The target, a HicA family toxin from a type II toxin-antitoxin system: MRTRPATPAEVDSWLTVLQQRGHLHHAQSGPDNTWTVQRERHSRPWTLHHPVLAMDWIEELVREIQQENPETRR

The starting binder, a nanobody of 118 residues: EVQLVESGGGVVQPGGSLRLSCAASGFTLSSYATYWYRQAAGIERELIATIFSGGYIYYVDSVKGRFTISRDNSENTMYLQMNSLRAEDTGLYYCARRKSKDSGEIYWGQGTLVTVSS

The two are predicted to dock like this:
């Protein structure tokens, strides 16, 4: 069984890519390993309070994107 | 219906051990990241251990080397083996899973109480 720290740098990298590709309206890192995310322009922003929760959320979002648009998978 | 049911809590002396169980129904444990949280009186819940769907594991520093998360996919049950228990480990222990991708909502179990006292 493999142990993995979820790192803030990995979270930041994924959120940057997802925002650049239009899958998030906004993402911003905050203090104490927090991230405020907004899926759509009219959505209320909400905050991920831990890198583990952020990575879990990111993985779920990526799976959803791949299921809705298989051509984005490479 | 998604349900999480914790068990295995109890009263132990400092230095003792307990094994907590989290029986899941309504979803396959290995398909989701699942978490252990704990909550001491008057404090917000703290994430202490995670097993991701791919099998990677996270521990908070205060429990590394003392606690071990695992799961048994045939029983759809997650475990937390707690060794070298201390008074500061006292609290309610919850297993949890994120509810949706659109908010911070979480499915919580009912909690199982762990009391570490001499």

The site on the toxin centred on a helical stretch, with hydrophobic Val52, Leu53 and Trp57 beside acidic Asp56 and Glu60. The nanobody's Leu47, Thr50, Phe52 and Tyr58 gathered around target Val52. Its Tyr35 hydrogen-bonded to target Asp56, and its Arg98 formed salt bridges with Asp56 and Glu60. To one side, the backbone of binder Ile57 paired with that of the toxin's N-terminal strand at Arg2 and Arg4.

Residue numbers run sequentially along each chain and follow no antibody scheme. All the structures were computed, and the effect of each substitution was inferred from the modelled interface, with nothing measured. Each round made one substitution in the running best and was compared with it.

## Round 1: Gly104Ala

With Gly104Ala, in CDR3, the nanobody was predicted to bind more tightly, and this variant became the running best. Glycine had only grazed target Trp46, whereas alanine rested against it. A methyl group offers an aromatic ring a little nonpolar surface and also restrains a flexible loop, and either could have helped.

CDR2 adjusted too. Binder Phe52 reached target Met55, binder Ser53 gained a hydrogen bond to target Arg63, and binder Tyr58 exchanged its packing against target His50 for contact with Ala6.

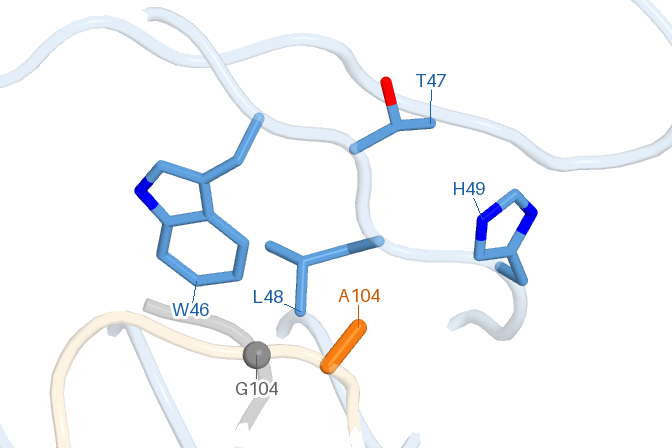
Gly104Ala is shown with the old residue in gray, the new side chain in orange, and target residues, including Trp46 and Leu48, in blue. Dashes in these pictures mark polar contacts in a single prediction; the text goes by what most predictions agree on, which may be fewer bonds.

## Round 2: Thr50Phe

The predicted effect of Thr50Phe, in CDR2, was strongly negative. Threonine had sat against target Val52, and with phenylalanine there the nanobody could no longer be placed reliably on the toxin. Other binder side chains already surrounded that valine, so there was probably little room for a ring.

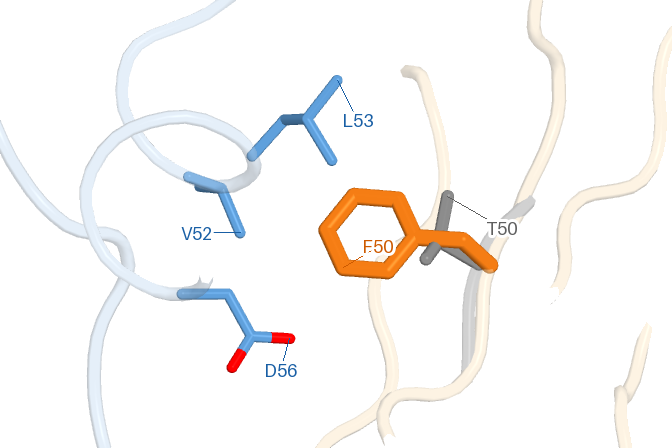
Thr50Phe appears with target Val52, Leu53 and Asp56, the earlier binder overlaid on the new pose.

## Round 3: Ser103Tyr

Back in CDR3, Ser103Tyr gave a variant predicted to bind far more weakly. Serine had made only glancing contact with target Trp46, and the tyrosine variant had no dependable binding geometry. So slight an original contact did not explain the loss, although the loop may have needed a small residue to hold its shape.

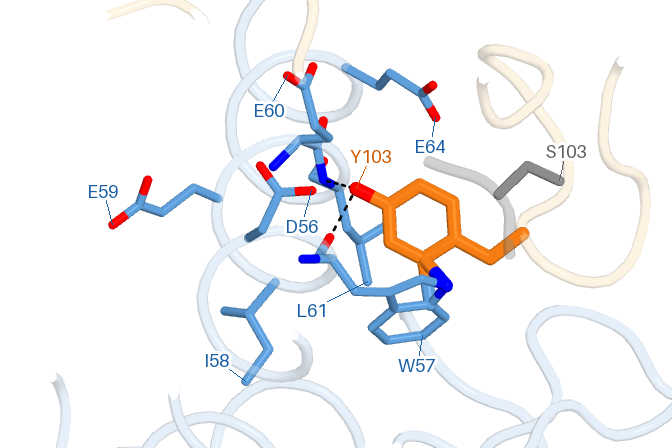
An overlay of the earlier binder on the new pose shows Ser103Tyr with target residues including Asp56, Trp57 and Glu60.

## Round 4: Asp102Ser

Next door, Asp102Ser had a large negative predicted effect. In the running best this aspartate lay against target Trp46, and in the starting design it had formed a salt bridge with target Arg39. The serine variant's placement was uncertain. A shorter, neutral side chain plausibly gave up both some packing and an attraction to the nearby arginine.

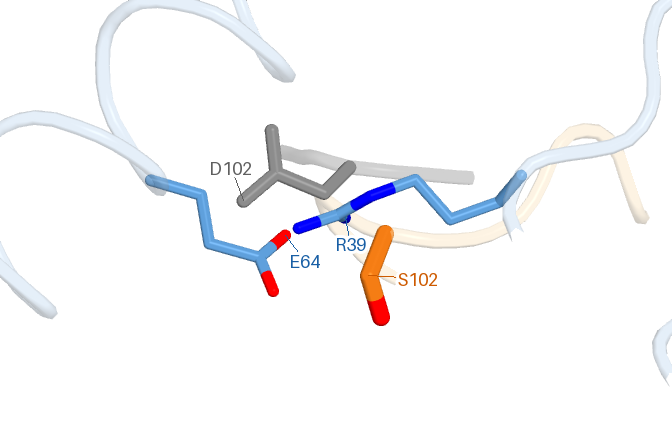
Asp102Ser is drawn with target Arg39 and Glu64, the earlier binder superposed on the new pose.

## Round 5: Tyr35Trp

Tyr35Trp, in CDR1, was predicted to make the nanobody bind much more weakly. Tyrosine had done double duty, packing against target Leu53 while hydrogen-bonding to Asp56. No trustworthy complex emerged with tryptophan. It is also aromatic, but it is wider and lacks the hydroxyl, so it probably could not satisfy both partners in the same space.

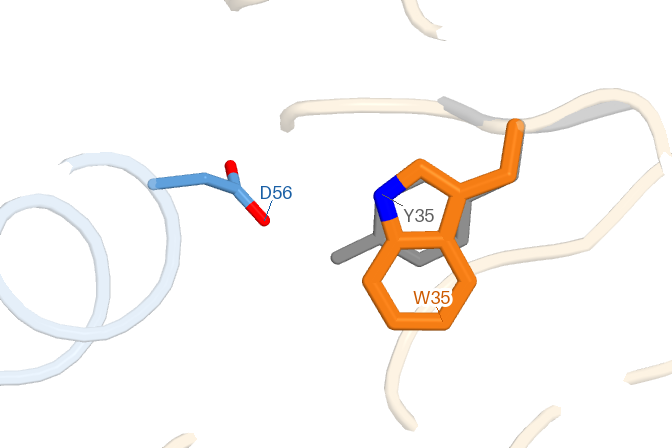
Tyr35Trp and target Asp56 are shown with the earlier binder laid over the new pose.

## Round 6: Phe52His

For Phe52His, in CDR2, the predicted effect was sharply negative. The binder's phenylalanine had stretched along the target helix, touching Val52, Met55, Asp56 and Glu59. With histidine, the arrangement of the two proteins was in doubt. A smaller, more polar ring was likely a poorer cover for the valine and methionine, even with acidic residues close by.

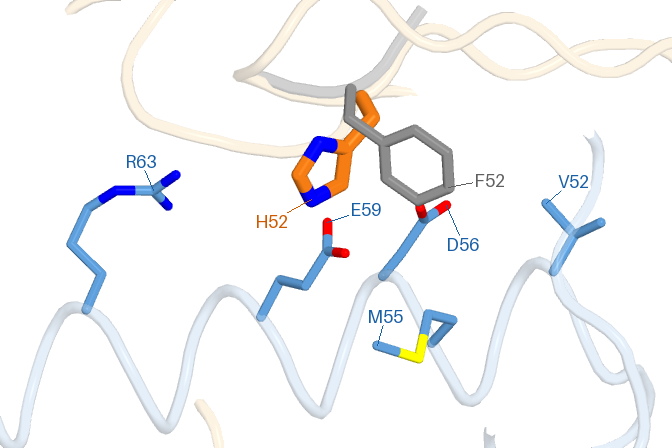
Binder Phe52His is shown with target Val52, Met55, Asp56, Glu59 and Arg63.

## Round 7: Gly54Asn

The CDR2 variant Gly54Asn was predicted to bind far more weakly. Glycine had just brushed target Glu59. Asparagine can in principle donate a hydrogen bond to a glutamate, but no reliable complex was found to support one. Its amide may have been too bulky or poorly angled for this part of the loop.

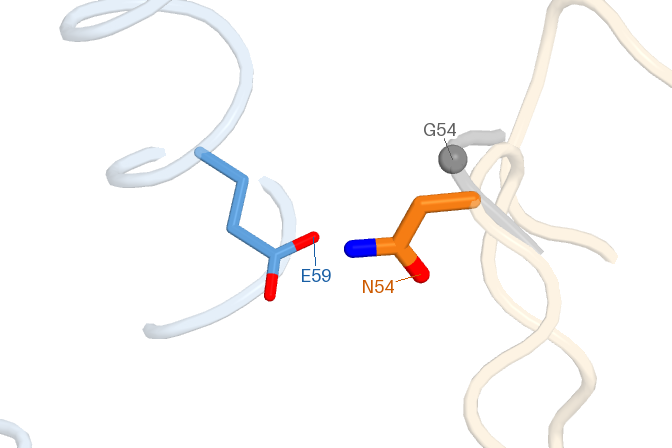
The close-up shows Gly54Asn and target Glu59.

## Round 8: Ala104Tyr

Ala104Tyr returned to the CDR3 position changed in the first round, and its predicted effect was strongly negative. Alanine had fitted against target Trp46, while tyrosine left the nanobody without a well-defined position. Aromatic rings often pack well together, but the gap that accepted a methyl group was probably too narrow for a whole ring.

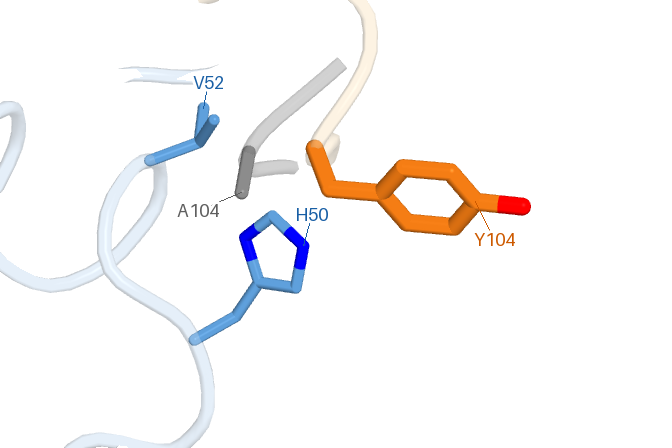
Ala104Tyr appears with target His50 and Val52, the earlier binder overlaid on the new pose.

## Round 9: Ala104Trp

With Ala104Trp, the nanobody was predicted to bind much more weakly. The modest contact between alanine and target Trp46 again gave way to a complex too uncertain to interpret. Together with the tyrosine result, this suggested a size limit at the position, and alanine stayed.

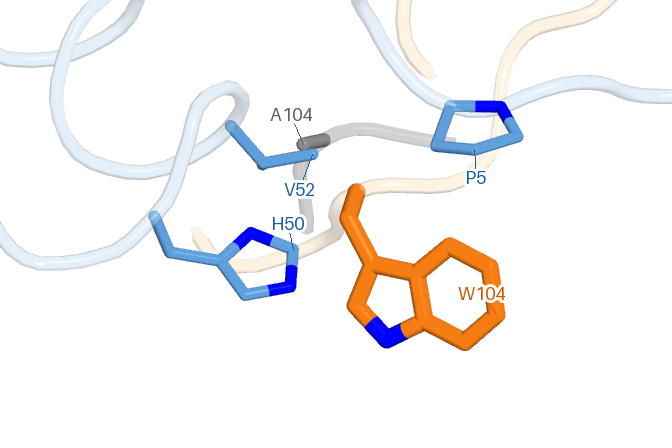
Ala104Trp is drawn with target Pro5, His50 and Val52, the earlier binder superposed on the new pose.

## Round 10: Lys101Tyr

Lys101Tyr, also in CDR3, had a large negative predicted effect. In the running best, lysine had a backbone hydrogen bond to target Trp57, and the tyrosine variant could not be positioned with any assurance. A backbone bond says little about why a side chain matters. However, this lysine had paired with target Glu64 in the starting design, so removing a positive charge near an acidic surface was one possible cause.

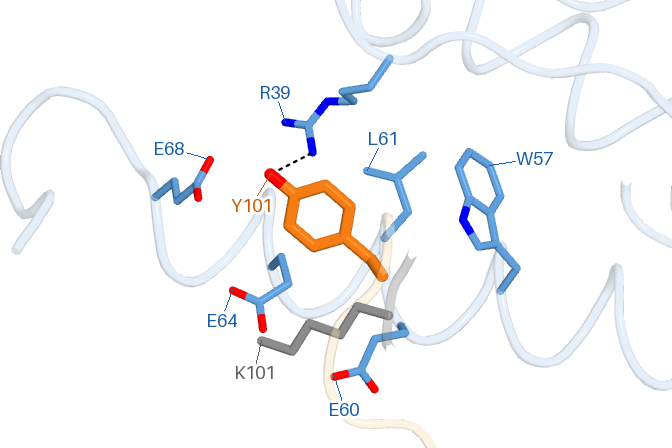
Lys101Tyr is shown with target residues including Trp57, Glu60 and Glu64.

## Round 11: Ile106Trp

Near the end of CDR3, Ile106Trp produced a nanobody predicted to bind far more weakly. Isoleucine had scarcely reached target Leu53, and tryptophan yielded no convincing arrangement. The contacts offered no clear explanation, though a large ring could have disturbed the way CDR3 folded against the rest of the nanobody.

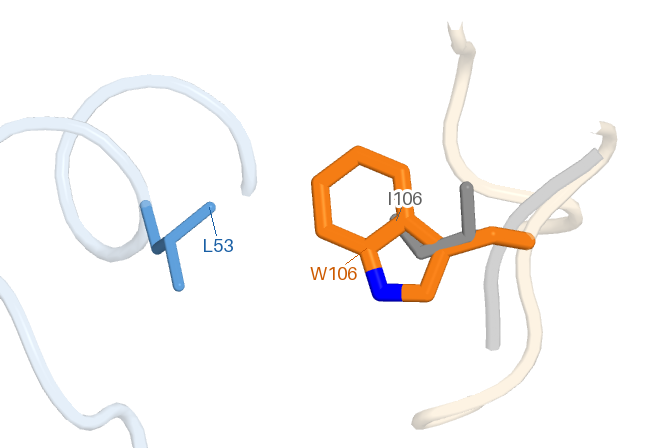
Ile106Trp and target Leu53 are shown with the earlier binder laid over the new pose.

## Round 12: Gly54Ser

The predicted effect of Gly54Ser, in CDR2, was positive, and serine joined Ala104 in the running best. Where glycine had merely brushed target Glu59, serine formed a hydrogen bond with it. A hydroxyl is a good partner for a carboxylate and adds little bulk. The contrast with asparagine suggested that polarity alone was insufficient, and that the donor also had to be compact.

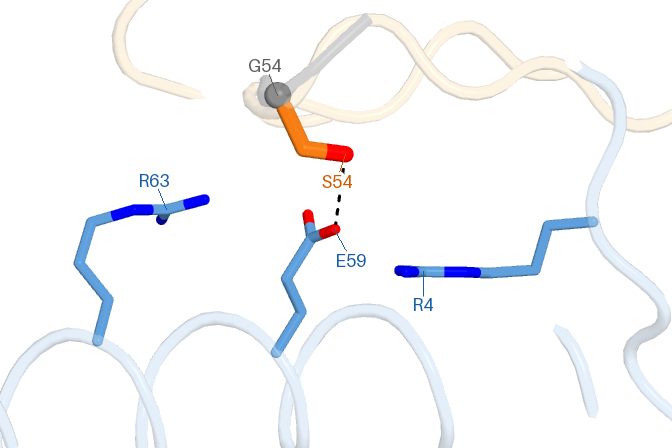
Gly54Ser appears with target Arg4, Glu59 and Arg63.

## Round 13: Thr50Tyr

The CDR2 substitution Thr50Tyr was predicted to make the nanobody bind much more weakly. Threonine had still been nestled against target Val52, and with tyrosine the binding geometry became unreliable. Phenylalanine had behaved the same way, which pointed to the bulk of the ring as the likely problem, with or without a hydroxyl.

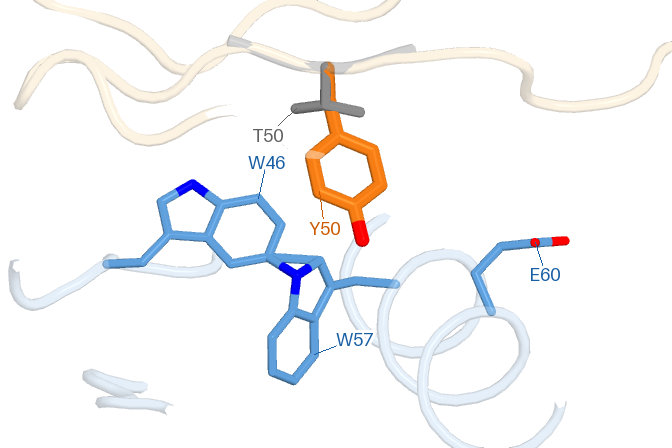
An overlay of the earlier binder on the new pose shows Thr50Tyr with target Trp46, Trp57 and Glu60.

## Round 14: Ile106Leu

Ile106Leu left predicted binding essentially unchanged, and the running best kept isoleucine. The faint contact with target Leu53 disappeared, and leucine found no consistent partner on the toxin. That contact therefore seemed to matter little. This CDR3 position accepted an aliphatic side chain of the same size, although it had not accepted tryptophan.

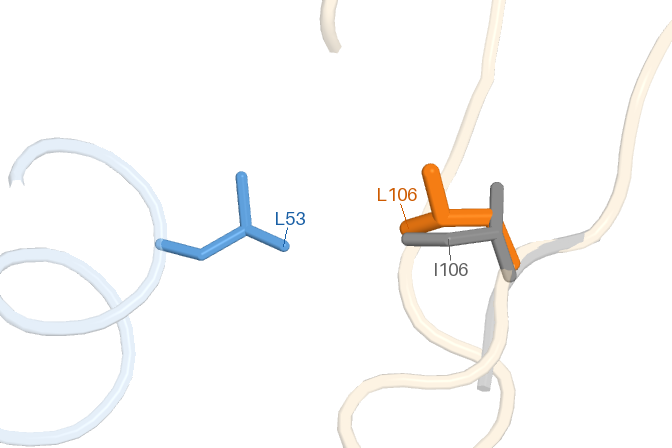
The close-up shows Ile106Leu and target Leu53.

## Round 15: Ala104Val

For Ala104Val, the predicted effect was strongly negative. Locally the change looked attractive, since valine kept the contact with target Trp46 and also reached Leu48. Elsewhere in CDR3, however, binder Arg98 lost its salt bridge to target Glu60, Lys101 lost its backbone hydrogen bond to target Trp57, and Asp102 came away from target Trp46.

Glu60 gained a hydrogen bond from binder Ser53, plus packing and a salt bridge from binder Lys101, but these evidently did not compensate. The branched side chain probably pushed the loop out of its favored fit, so that extra contact at one residue came at a cost to its neighbors.

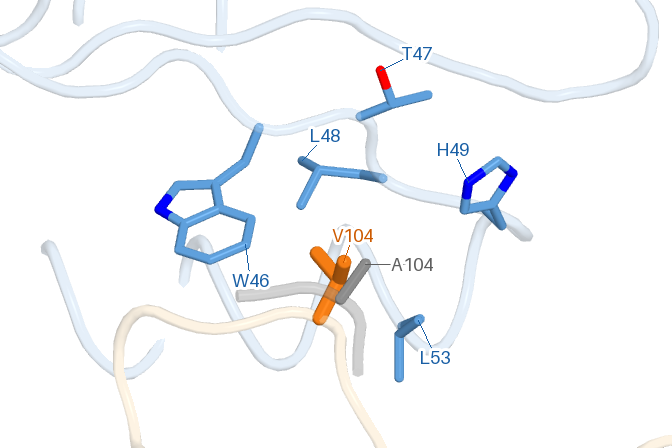
Ala104Val is drawn with target residues including Trp46, Leu48 and Leu53.

## Round 16: Ser53Arg

Carrying Ser53Arg in CDR2, the nanobody was predicted to bind more tightly and became the running best. Serine had hydrogen-bonded to target Arg63. The longer arginine packed against that residue and formed a salt bridge with target Glu60.

There were apparent costs, because the new positive charge sat close to that of Arg63, and binder Arg98 lost its own bridge to Glu60. The new pairing and packing seemed to outweigh them, perhaps because the surrounding acidic residues softened the repulsion.

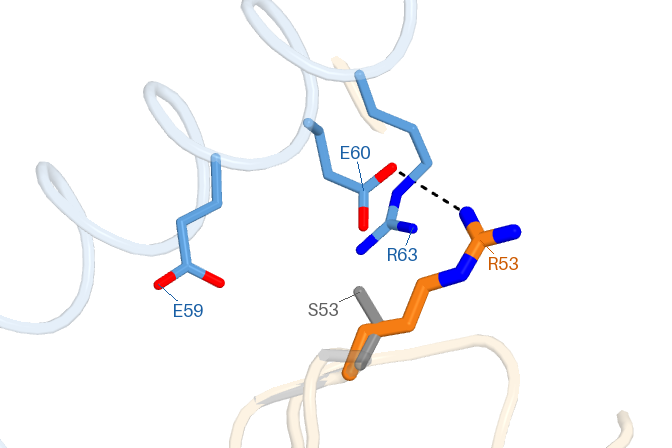
Ser53Arg is shown with target Glu59, Glu60 and Arg63.

## Round 17: Tyr56Phe

The predicted effect of Tyr56Phe, in CDR2, was about neutral, so tyrosine was retained. Both rings lay against target Arg2 and Arg4, suggesting that the hydroxyl contributed little. Nearby, binder Ser54 gained a backbone hydrogen bond to target Glu59, while binder Phe52 lost its contact with the same glutamate.

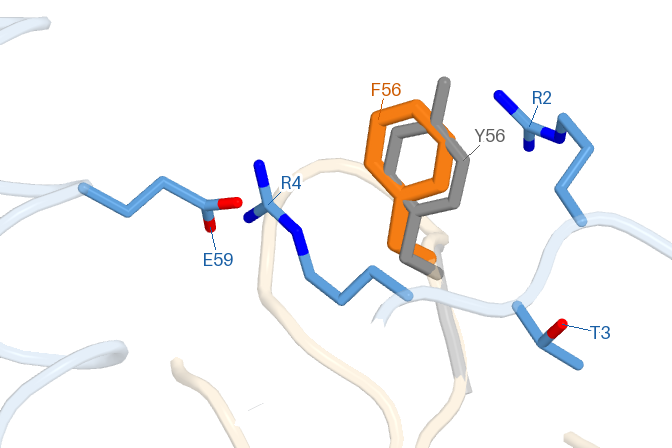
Tyr56Phe appears with target Arg2, Thr3, Arg4 and Glu59.

## The design and its interface

The best design overall combined Gly104Ala, Gly54Ser and Ser53Arg, and it was predicted to bind far more tightly than the start, with a confidently modelled interface.

Its sequence: EVQLVESGGGVVQPGGSLRLSCAASGFTLSSYATYWYRQAAGIERELIATIFRSGYIYYVDSVKGRFTISRDNSENTMYLQMNSLRAEDTGLYYCARRKSKDSAEIYWGQGTLVTVSS

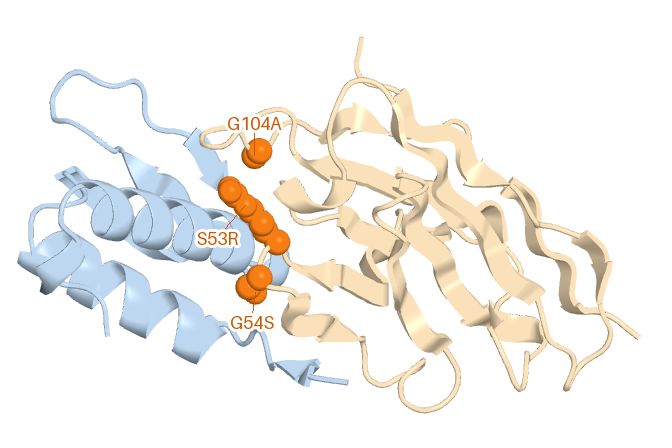
The whole final complex is shown with the target in pale blue, the binder in pale orange, and the side chains that differ from the start as orange spheres.

Against this toxin, the predictions favored a close fit over the hydrophobic part of the helix. That meant a compact threonine at binder position 50, a nonpolar phenylalanine at 52, and a tyrosine at 35 that could both cover target Leu53 and hydrogen-bond to Asp56. Along the target's N-terminal strand, binder Ile57 paired backbone to backbone, and either tyrosine or phenylalanine served at 56.

Around that core, the predictions favored complementary charges and short hydrogen-bond donors. Binder Arg53 met target Glu60, Ser54 met target Glu59, and Arg98, which was never varied, met target Asp56. They also favored keeping binder Lys101 near the acidic helix and Asp102 opposite target Arg39. At binder position 104, which finally touched target Trp46 and Leu48, alanine was preferred to both glycine and anything larger that was tried.

The changes to avoid, by these predictions, were histidine at binder position 52, asparagine at 54, loss of the charged residues at 101 and 102, and above all extra bulk at 35, 50, 103, 104 or 106. At 104, even valine appeared to be too much.